Substitutions in a nanobody designed against SixA

The target is the bacterial phosphohistidine phosphatase SixA: MALFLVRHGRSLPEEIDSQRRLSREGITEVECVAAHAQDRGIRVDTIIHSPAARARQTAEIMASYLKPGHDAMEVAGLGPSNSVEAFAGSINENDDIMVVGHLPFLERLCSYLVTGSPDERVVSFRSGTMVCLEKDPARGAWVIRWTLRPDIC

The starting nanobody, numbered sequentially like the target, is: QVQLVESGGGVVQTGDSLMLSCTVSGHVSKKSQIGWFRQTPRKQREFVAAIGVVPSLKIYGNSVKGRFTVSRDNAKNMVYLRMNSLKPEDTAVYFCAVLGDTISLEIKVDDAAYWGQGTQVTVSS

Structure prediction before any mutation:
């Protein structure tokens, strides 16, 4: 089982766009990360995203490259301050899931899955970063397998 | 008029399995999340499990994770709850409910728009 955590792309300031949609640079960066994931043969069954427009746009770009079997789906409970324990407890072990969200939630979720504590930073997310985690069934623990950062763009 | 009808309840022994069914009829959005809740004599209704249509994200309450499985048959407008390794603490009236078009990881009783009448599950020791 694989879990893909994606921080939404760079967004416009609220003063320019009240919905804080992705900037042109943010779109380009997310497309680049999505294309690299596609080139590596990454398969995703489901893409979910927080309600924010920037997260939706990021998820839609990811879906256009990775072509999950379903449209990307908005999920409540993936905001910056939501419980990582609640999400971890709800993960479907039969699906490869991509989650598009925000900090600090994504960093805390990685920490929680890898170490058992949300307070032990194990990875840093820039906007547009994708992190792949896999669960080792023999150990019952999650391991970070790789990261894709928009720096490669 | 949306109607939900639960079935499959009954009396079973500790360790048994049971499958509940929920028939959903009427005009319900294909994107609606359907949930299972339960109510014991001593407590308010508590969340058990939920499933959306697309994608098929499955959400479980902590007390049932690993033992219960929710599933959905869109062609038949049916939602199922398979309950394995049943315990006396699982004794309750089980309700299905239509929750809405947005899937939520933090599901509350107040999120339900329509309720079934419930089916009794009793687990003997």
């Amino acid at each position: 089982m694989a879990l893909f955590l994606v921080r939404h792309g760079r967004s416009l300031p609220e003063e320019i766009d009240s919905q804080r949609r992705l900037s042109r640079e943010g779109i380009t960066e997310v497309e680049c990360v999505a294309a690299h994931a596609q080139d590596r043969g990454i398969r995703v069954d489901t893409i979910i995203h927080s309600p924010a427009a920037r997260a939706r746009q990021t998820a839609e770009i990811m879906a256009s490259y990775l072509k999950p079997g379903h449209d990307a789906m908005e999920v409540a409970g993936l905001g910056p301050s939501n419980s990582v324990e609640a999400f971890a407890g709800s993960i479907n072990e039969n699906d490869d899931i991509m989650v598009v969200g925000h900090l600090p939630f994504l960093e805390r979720l990685c920490s929680y899955l890898v170490t058992g504590s949300p307070d032990e930073r194990v990875v840093s997310f820039r906007s547009g970063t994708m992190v792949c985690l896999e669960k080792d069934p023999a150990r019952g623990a999650w391991v970070i397998r790789w990261t894709l950062r928009p720096d490669i763009c | 008029q949306v109607q939900l009808v639960e079935s499959g309840g009954g009396v079973v022994q500790t360790g048994d399995s049971l499958m509940l069914s929920c028939t959903v009829s009427g005009h319900v959005s294909k994107k609606s999340q359907i949930g299972w809740f339960r109510q014991t004599p001593r407590k308010q209704r508590e969340f058990v499990a939920a499933i959306g249509v697309v994608p098929s994200l499955k959400i479980y309450g902590n007390s049932v994770k690993g033992r219960f499985t929710v599933s959905r048959d869109n062609a038949k407008n049916m939602v199922y709850l398979r309950m394995n390794s049943l315990k006396p603490e699982d004794t309750a009236v089980y309700f299905c409910a239509v929750l809405g078009d947005t899937i939520s990881l933090e599901i509350k009783v107040d999120d339900a728009a329509y309720w079934g009448q419930g089916t009794q599950v009793t687990v003997s020791s």

All structures and effects on binding described here are computed, not measured by experiment.

Trial 1 is S56D + S104F, a large predicted setback for binding. In the starting parent, CDR2 Ser56 only grazes the target's Asn92 and Asp95, and CDR3 Ser104 grazes its Ala76. The variant has no reliable pose, so its contacts are unknown, but a new carboxylate near Asp95 could be repelled.

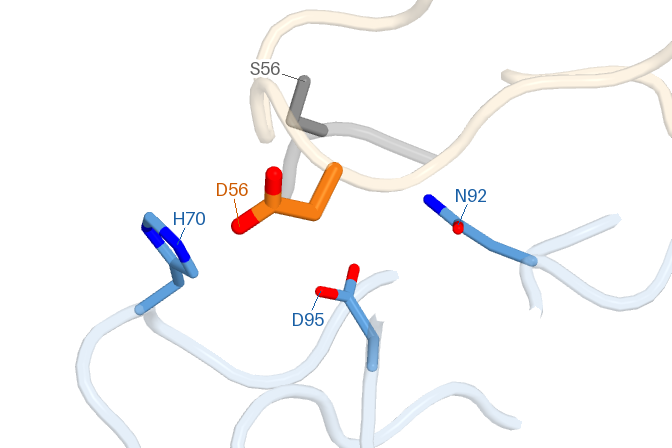
S56D near target His70, Asn92 and Asp95, with the variant laid onto the parent's pose and the old side chain gray, the new one orange and target residues blue. These views use one predicted model apiece and draw its polar contacts as dashes; some don't hold up in repeat predictions, and the text doesn't count them.

If L57K + S104R is made in trial 2, the binder is expected to bind much worse. CDR2 Leu57 lies at the edge of the target's Val75 and Ile97, nonpolar strand residues that would offer a lysine charge little compensation. No dependable pose emerges, and Arg104 may share the blame.

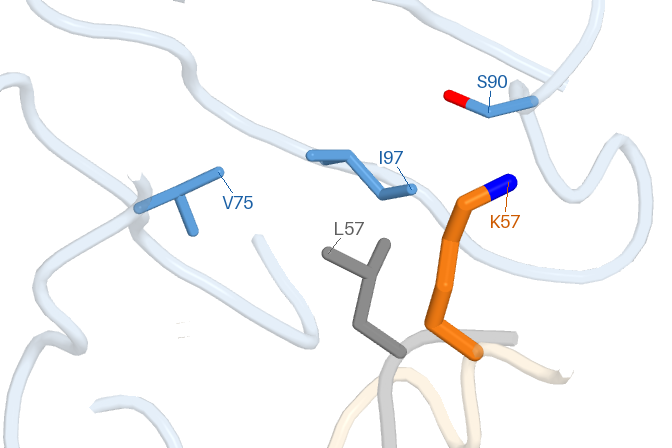
L57K with target Val75, Ser90 and Ile97.

Adding S56D + S104N in trial 3 should make binding far weaker, and again the pose is uncertain. Asp56 has now fared badly alongside both an aromatic and a small polar residue at binder position 104. That points toward the aspartate without isolating it.

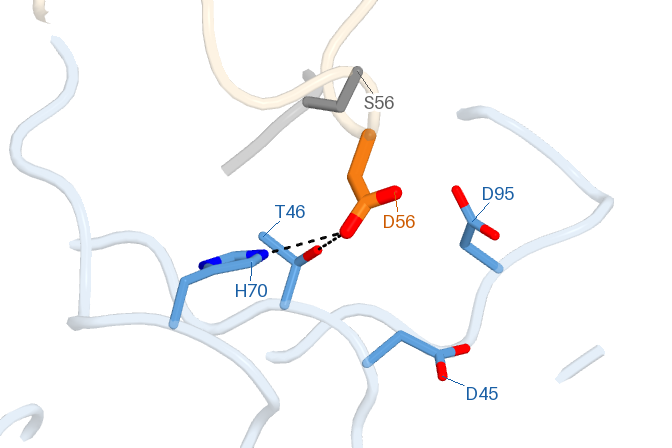
S56D with target Asp45, Thr46, His70 and Asp95.

In silico, E106Q in trial 4 should lower affinity. CDR3 Glu106 only skims the target's Ala76, Asn82 and Ser83, and the variant cannot be placed with confidence. Glutamine keeps the shape and removes the charge, so the charge may matter, though the contacts do not show why.

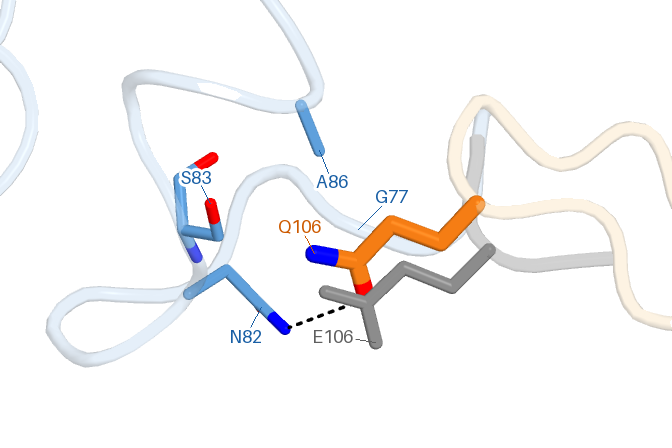
E106Q with target Gly77, Asn82, Ser83 and Ala86.

The short version for trial 5, V54I + L105F: likely worse binding. CDR2 Val54 rests on the target's His70, while CDR3 Leu105 nestles against its Val75, Gly77, Leu78 and Phe87 and makes a backbone hydrogen bond with Ala76. Both side chains grow, so crowding is plausible, but there is no trustworthy pose to confirm it.

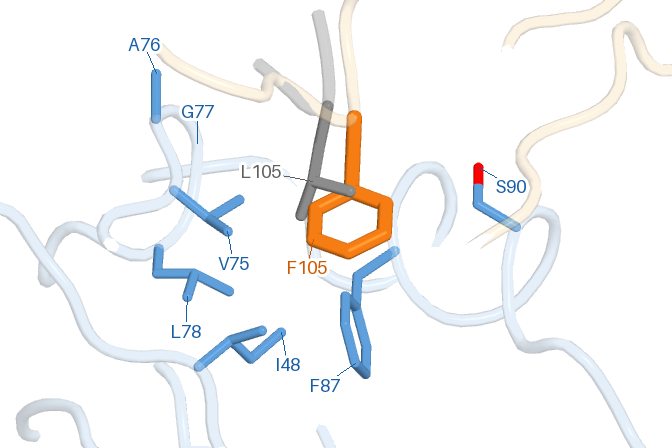
L105F with target Val75, Gly77, Leu78 and Phe87 among the surrounding residues.

Introduced in trial 6, K58H + S104L is a predicted improvement. CDR2 position 58 stays in light contact with the target's Ser90 and Asn92, as does position 104 with Ala76. The changes lie elsewhere: binder Val53 meets target Met73, and binder Ser56 hydrogen-bonds to Asp95 and touches Ile97, although Leu105 loses its backbone bond to the target. CDR2 seems to settle better, but neither substitution can be credited alone. This design becomes the parent.

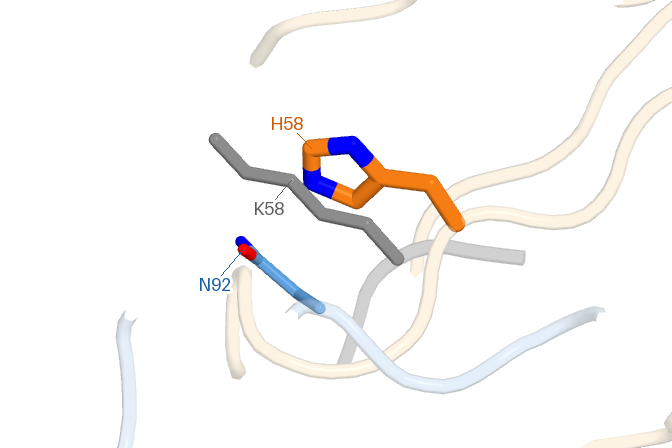
K58H with target Asn92.

If P55V is made in trial 7, the binder is expected to bind much better. In this parent, CDR2 Pro55 makes a backbone hydrogen bond to the target's Asn92. Valine instead lies against Thr46, Ile48 and Met73 on the target's strands, while binder Val53 loses Met73 and Val54 loses Thr46 and Met73. A branched nonpolar side chain probably suits this largely hydrophobic patch, and removing the proline ring may free the loop to reach it. Val55 is carried forward.

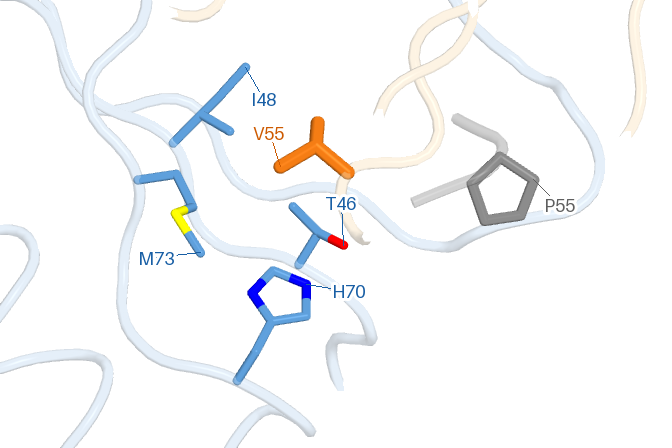
P55V with target Thr46, Ile48, His70 and Met73, the old binder laid onto the new pose.

Adding L105I in trial 8 should leave binding about the same. Isoleucine keeps the target's Val75 and Phe87 and trades Gly77 for Ala86 in the helix, while binder Val55 loses Thr46. Either aliphatic isomer appears to serve here, and the parent is retained.

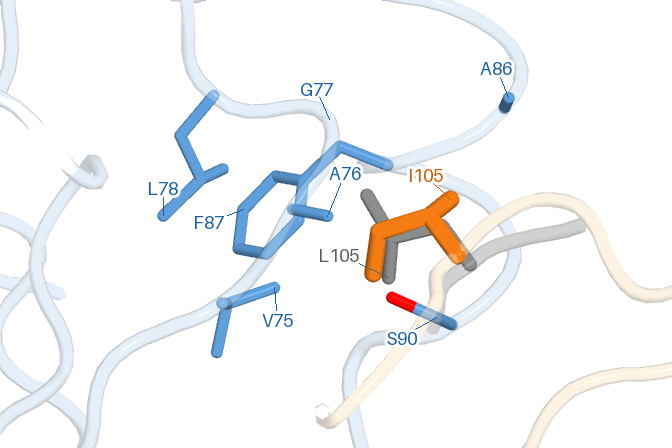
L105I with target Val75, Gly77, Ala86 and Phe87 among the surrounding residues.

In silico, V54F in trial 9 should lower affinity. Phenylalanine keeps valine's contact with the target's His70 and adds Met73, so the contacts do not explain the loss. The ring may simply be awkward to accommodate beside binder Val55, which already uses Met73.

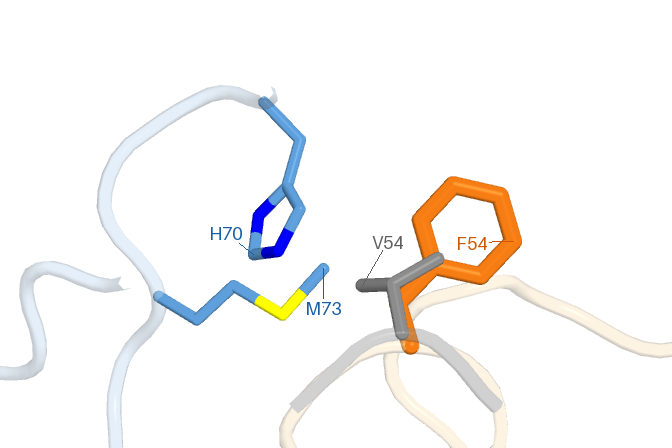
V54F with target His70 and Met73.

The short version for trial 10, K31Y + L104K: likely worse binding. CDR1 Lys31 brushes the target's Met73, whereas tyrosine finds no lasting contact. Lys104 grazes target Ala76 just as leucine does. Binder Val54 gains Met73 and Ser56 stops pressing against Asp95, which hints at a shift in CDR2 without showing which substitution is responsible.

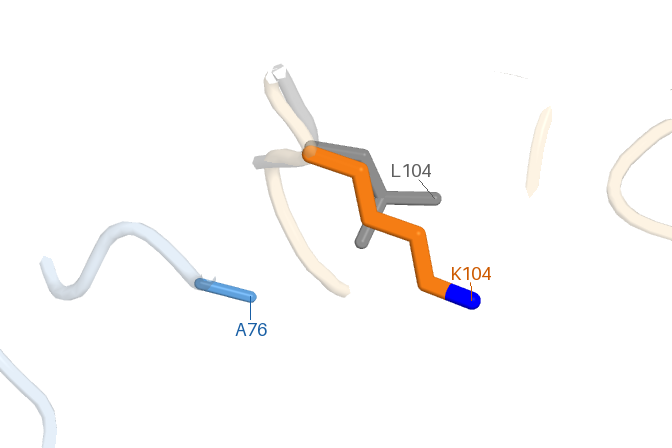
L104K with target Ala76.

Introduced in trial 11, L105D + E106Q is a large predicted setback. Asp105 gives up the target's Val75, Gly77 and Phe87 and merely skims Ala86, while Gln106 loses glutamate's faint contact with Ala86. Binder Ile103 also loses Val75 and its backbone bond with Ala76. New contacts from binder Lys31 to Met73 and Leu104 to Phe87 do not compensate. A carboxylate on this nonpolar surface probably displaces CDR3, though E106Q is also unfavorable alone in the starting design.

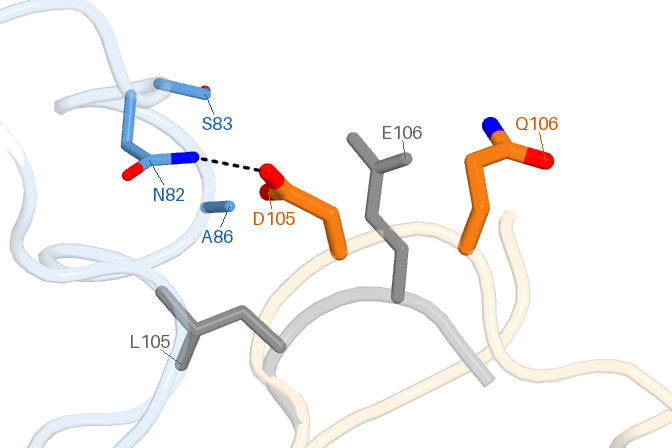
L105D + E106Q with target Asn82, Ser83 and Ala86, the old binder laid onto the new pose.

If V55P + H58S is made in trial 12, the binder is expected to bind much worse. Proline leaves the target's Thr46, Ile48 and Met73 and returns to its bond with Asn92. His58, which in this parent has a backbone bond with target Ser90 and leans on Asn92, becomes a serine that hardly reaches Ser90. Binder Val54 gains Met73 and Thr102 hydrogen-bonds to target Glu74, to little avail. Undoing trial 7 could explain much of the loss, so the cost of Ser58 is unclear.

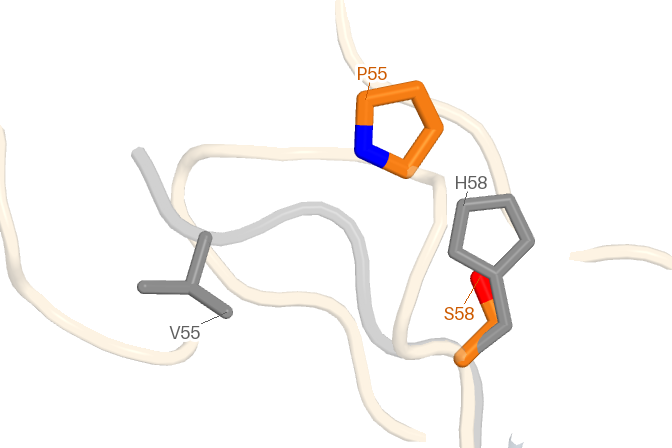
V55P + H58S, the old binder laid onto the new pose, with no target residue close enough to draw.

Adding K108N in trial 13 should make no real difference to binding. Neither lysine nor asparagine at this CDR3 position holds a contact with the target, which fits that result. The parent keeps Lys108.

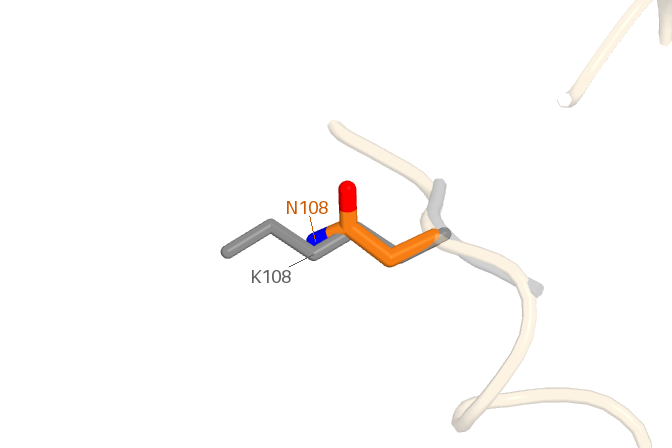
K108N, with no target residue close enough to draw.

In silico, I59Q + L105I in trial 14 should raise affinity. CDR2 Gln59 rests against the target's Ser90, which isoleucine only grazes. Ile105 sits on target Val75, Ala86 and Phe87 and restores the backbone bond with Ala76. Binder His58 adds contact with Ser90 and a hydrogen bond to the Ile91 backbone, and binder Glu106 settles against Ala86. Since L105I alone is neutral on the same parent, the gain probably comes from Gln59, a polar side chain beside a polar residue, or from the combination. Both are carried forward.

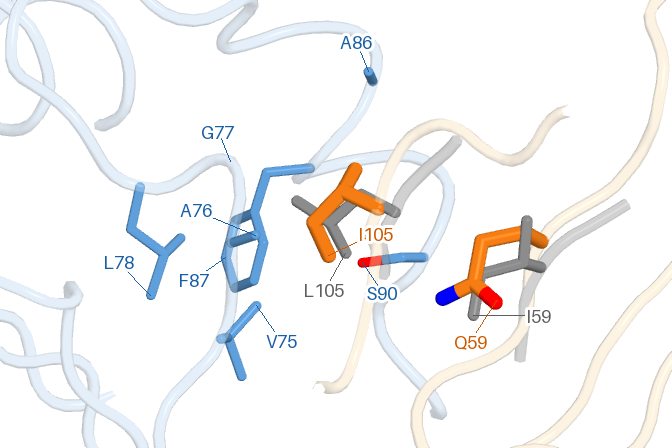
I59Q + L105I with target Val75, Ala76, Ala86, Phe87 and Ser90 among the surrounding residues.

The short version for trial 15, T102N + I105Y: likely worse binding. CDR3 Thr102 lightly touches the target's Glu74 and Ala76, and asparagine holds neither. Tyr105 still hydrogen-bonds to the Ala76 backbone, but leaves Val75 and lies along the target helix at Ala86, Phe87 and Ser90. Binder Gln59 loses Ser90, Glu106 loses Ala86, and Ile103 loses its backbone bond with Ala76. The bulky ring may push its neighbors away, though Asn102 could contribute.

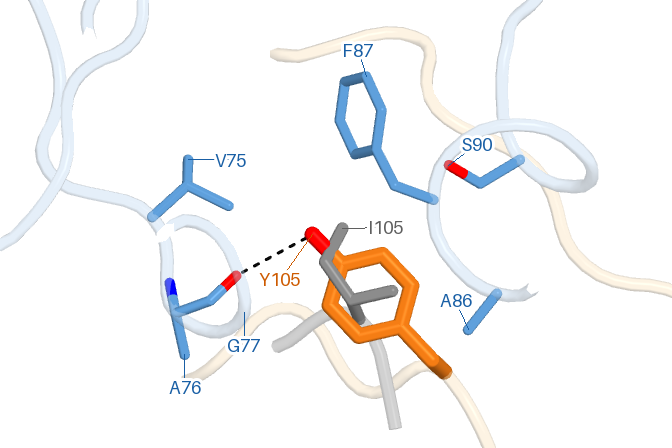
I105Y with target Val75, Ala76, Ala86, Phe87 and Ser90 among the surrounding residues.

Introduced in trial 16, H58R is predicted to be roughly neutral. Arginine keeps the backbone bond with the target's Ser90 but loses histidine's close fit against Ser90, Ile91 and Asn92 and its bond to the Ile91 backbone. Binder Ser56 gains a hydrogen bond to Asn92. The backbone pairing may matter more than the side chain here, and His58 stays.

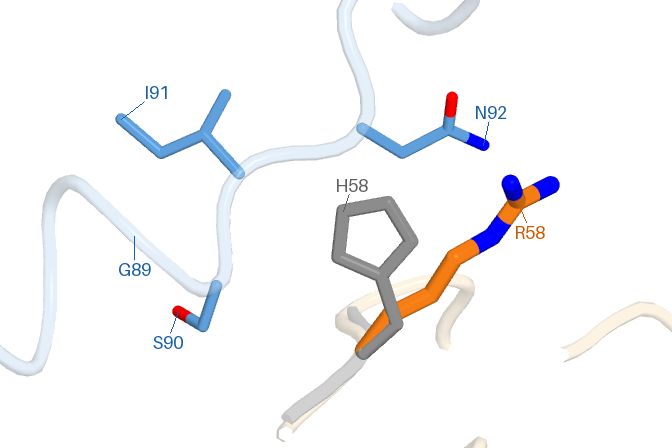
H58R with target Gly89, Ser90, Ile91 and Asn92.

The best design is that of trial 14, carrying P55V + K58H + I59Q + S104L + L105I. It has a confidently modelled interface and is predicted to bind far better than the start: QVQLVESGGGVVQTGDSLMLSCTVSGHVSKKSQIGWFRQTPRKQREFVAAIGVVVSLHQYGNSVKGRFTVSRDNAKNMVYLRMNSLKPEDTAVYFCAVLGDTILIEIKVDDAAYWGQGTQVTVSS

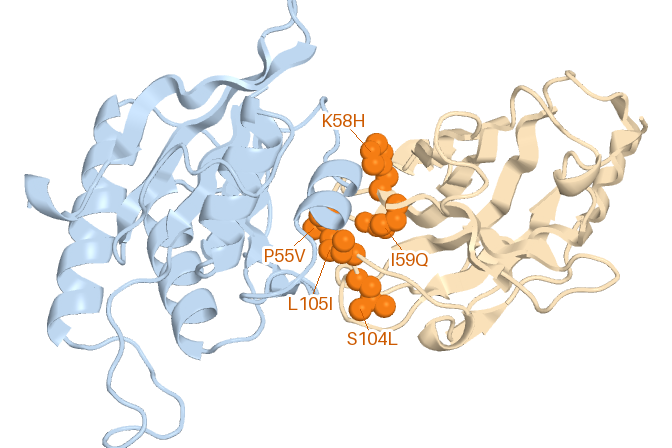
The final complex, with the target pale blue, the binder pale orange and side chains that differ from the start as orange spheres.

Against SixA, the predictions favor compact aliphatic side chains on the nonpolar surfaces. Binder Val55, on the target's Thr46 and Met73, is the clearest single gain, and Val54 beside His70 is preferred to phenylalanine. Binder Leu57 meets target Phe87 and Ser90. In CDR3, Ile103 and Ile105 cover target Val75, with Ile105 also reaching Ala86 and Phe87, and both form backbone bonds with Ala76. Leucine is a comparable choice at 105.

Along the target's stretch from Ser90 to Asp95, the predictions favor polar partners: Ser56 bonding to Asn92 and Asp95, histidine or arginine at 58 with its backbone paired to Ser90, and Gln59 beside Ser90. They argue against proline at binder position 55, phenylalanine at 54 and glutamine in place of Glu106. Aspartate at 56, lysine at 57, and charged or aromatic residues at 105 also look unfavorable, though each is tested only together with another substitution.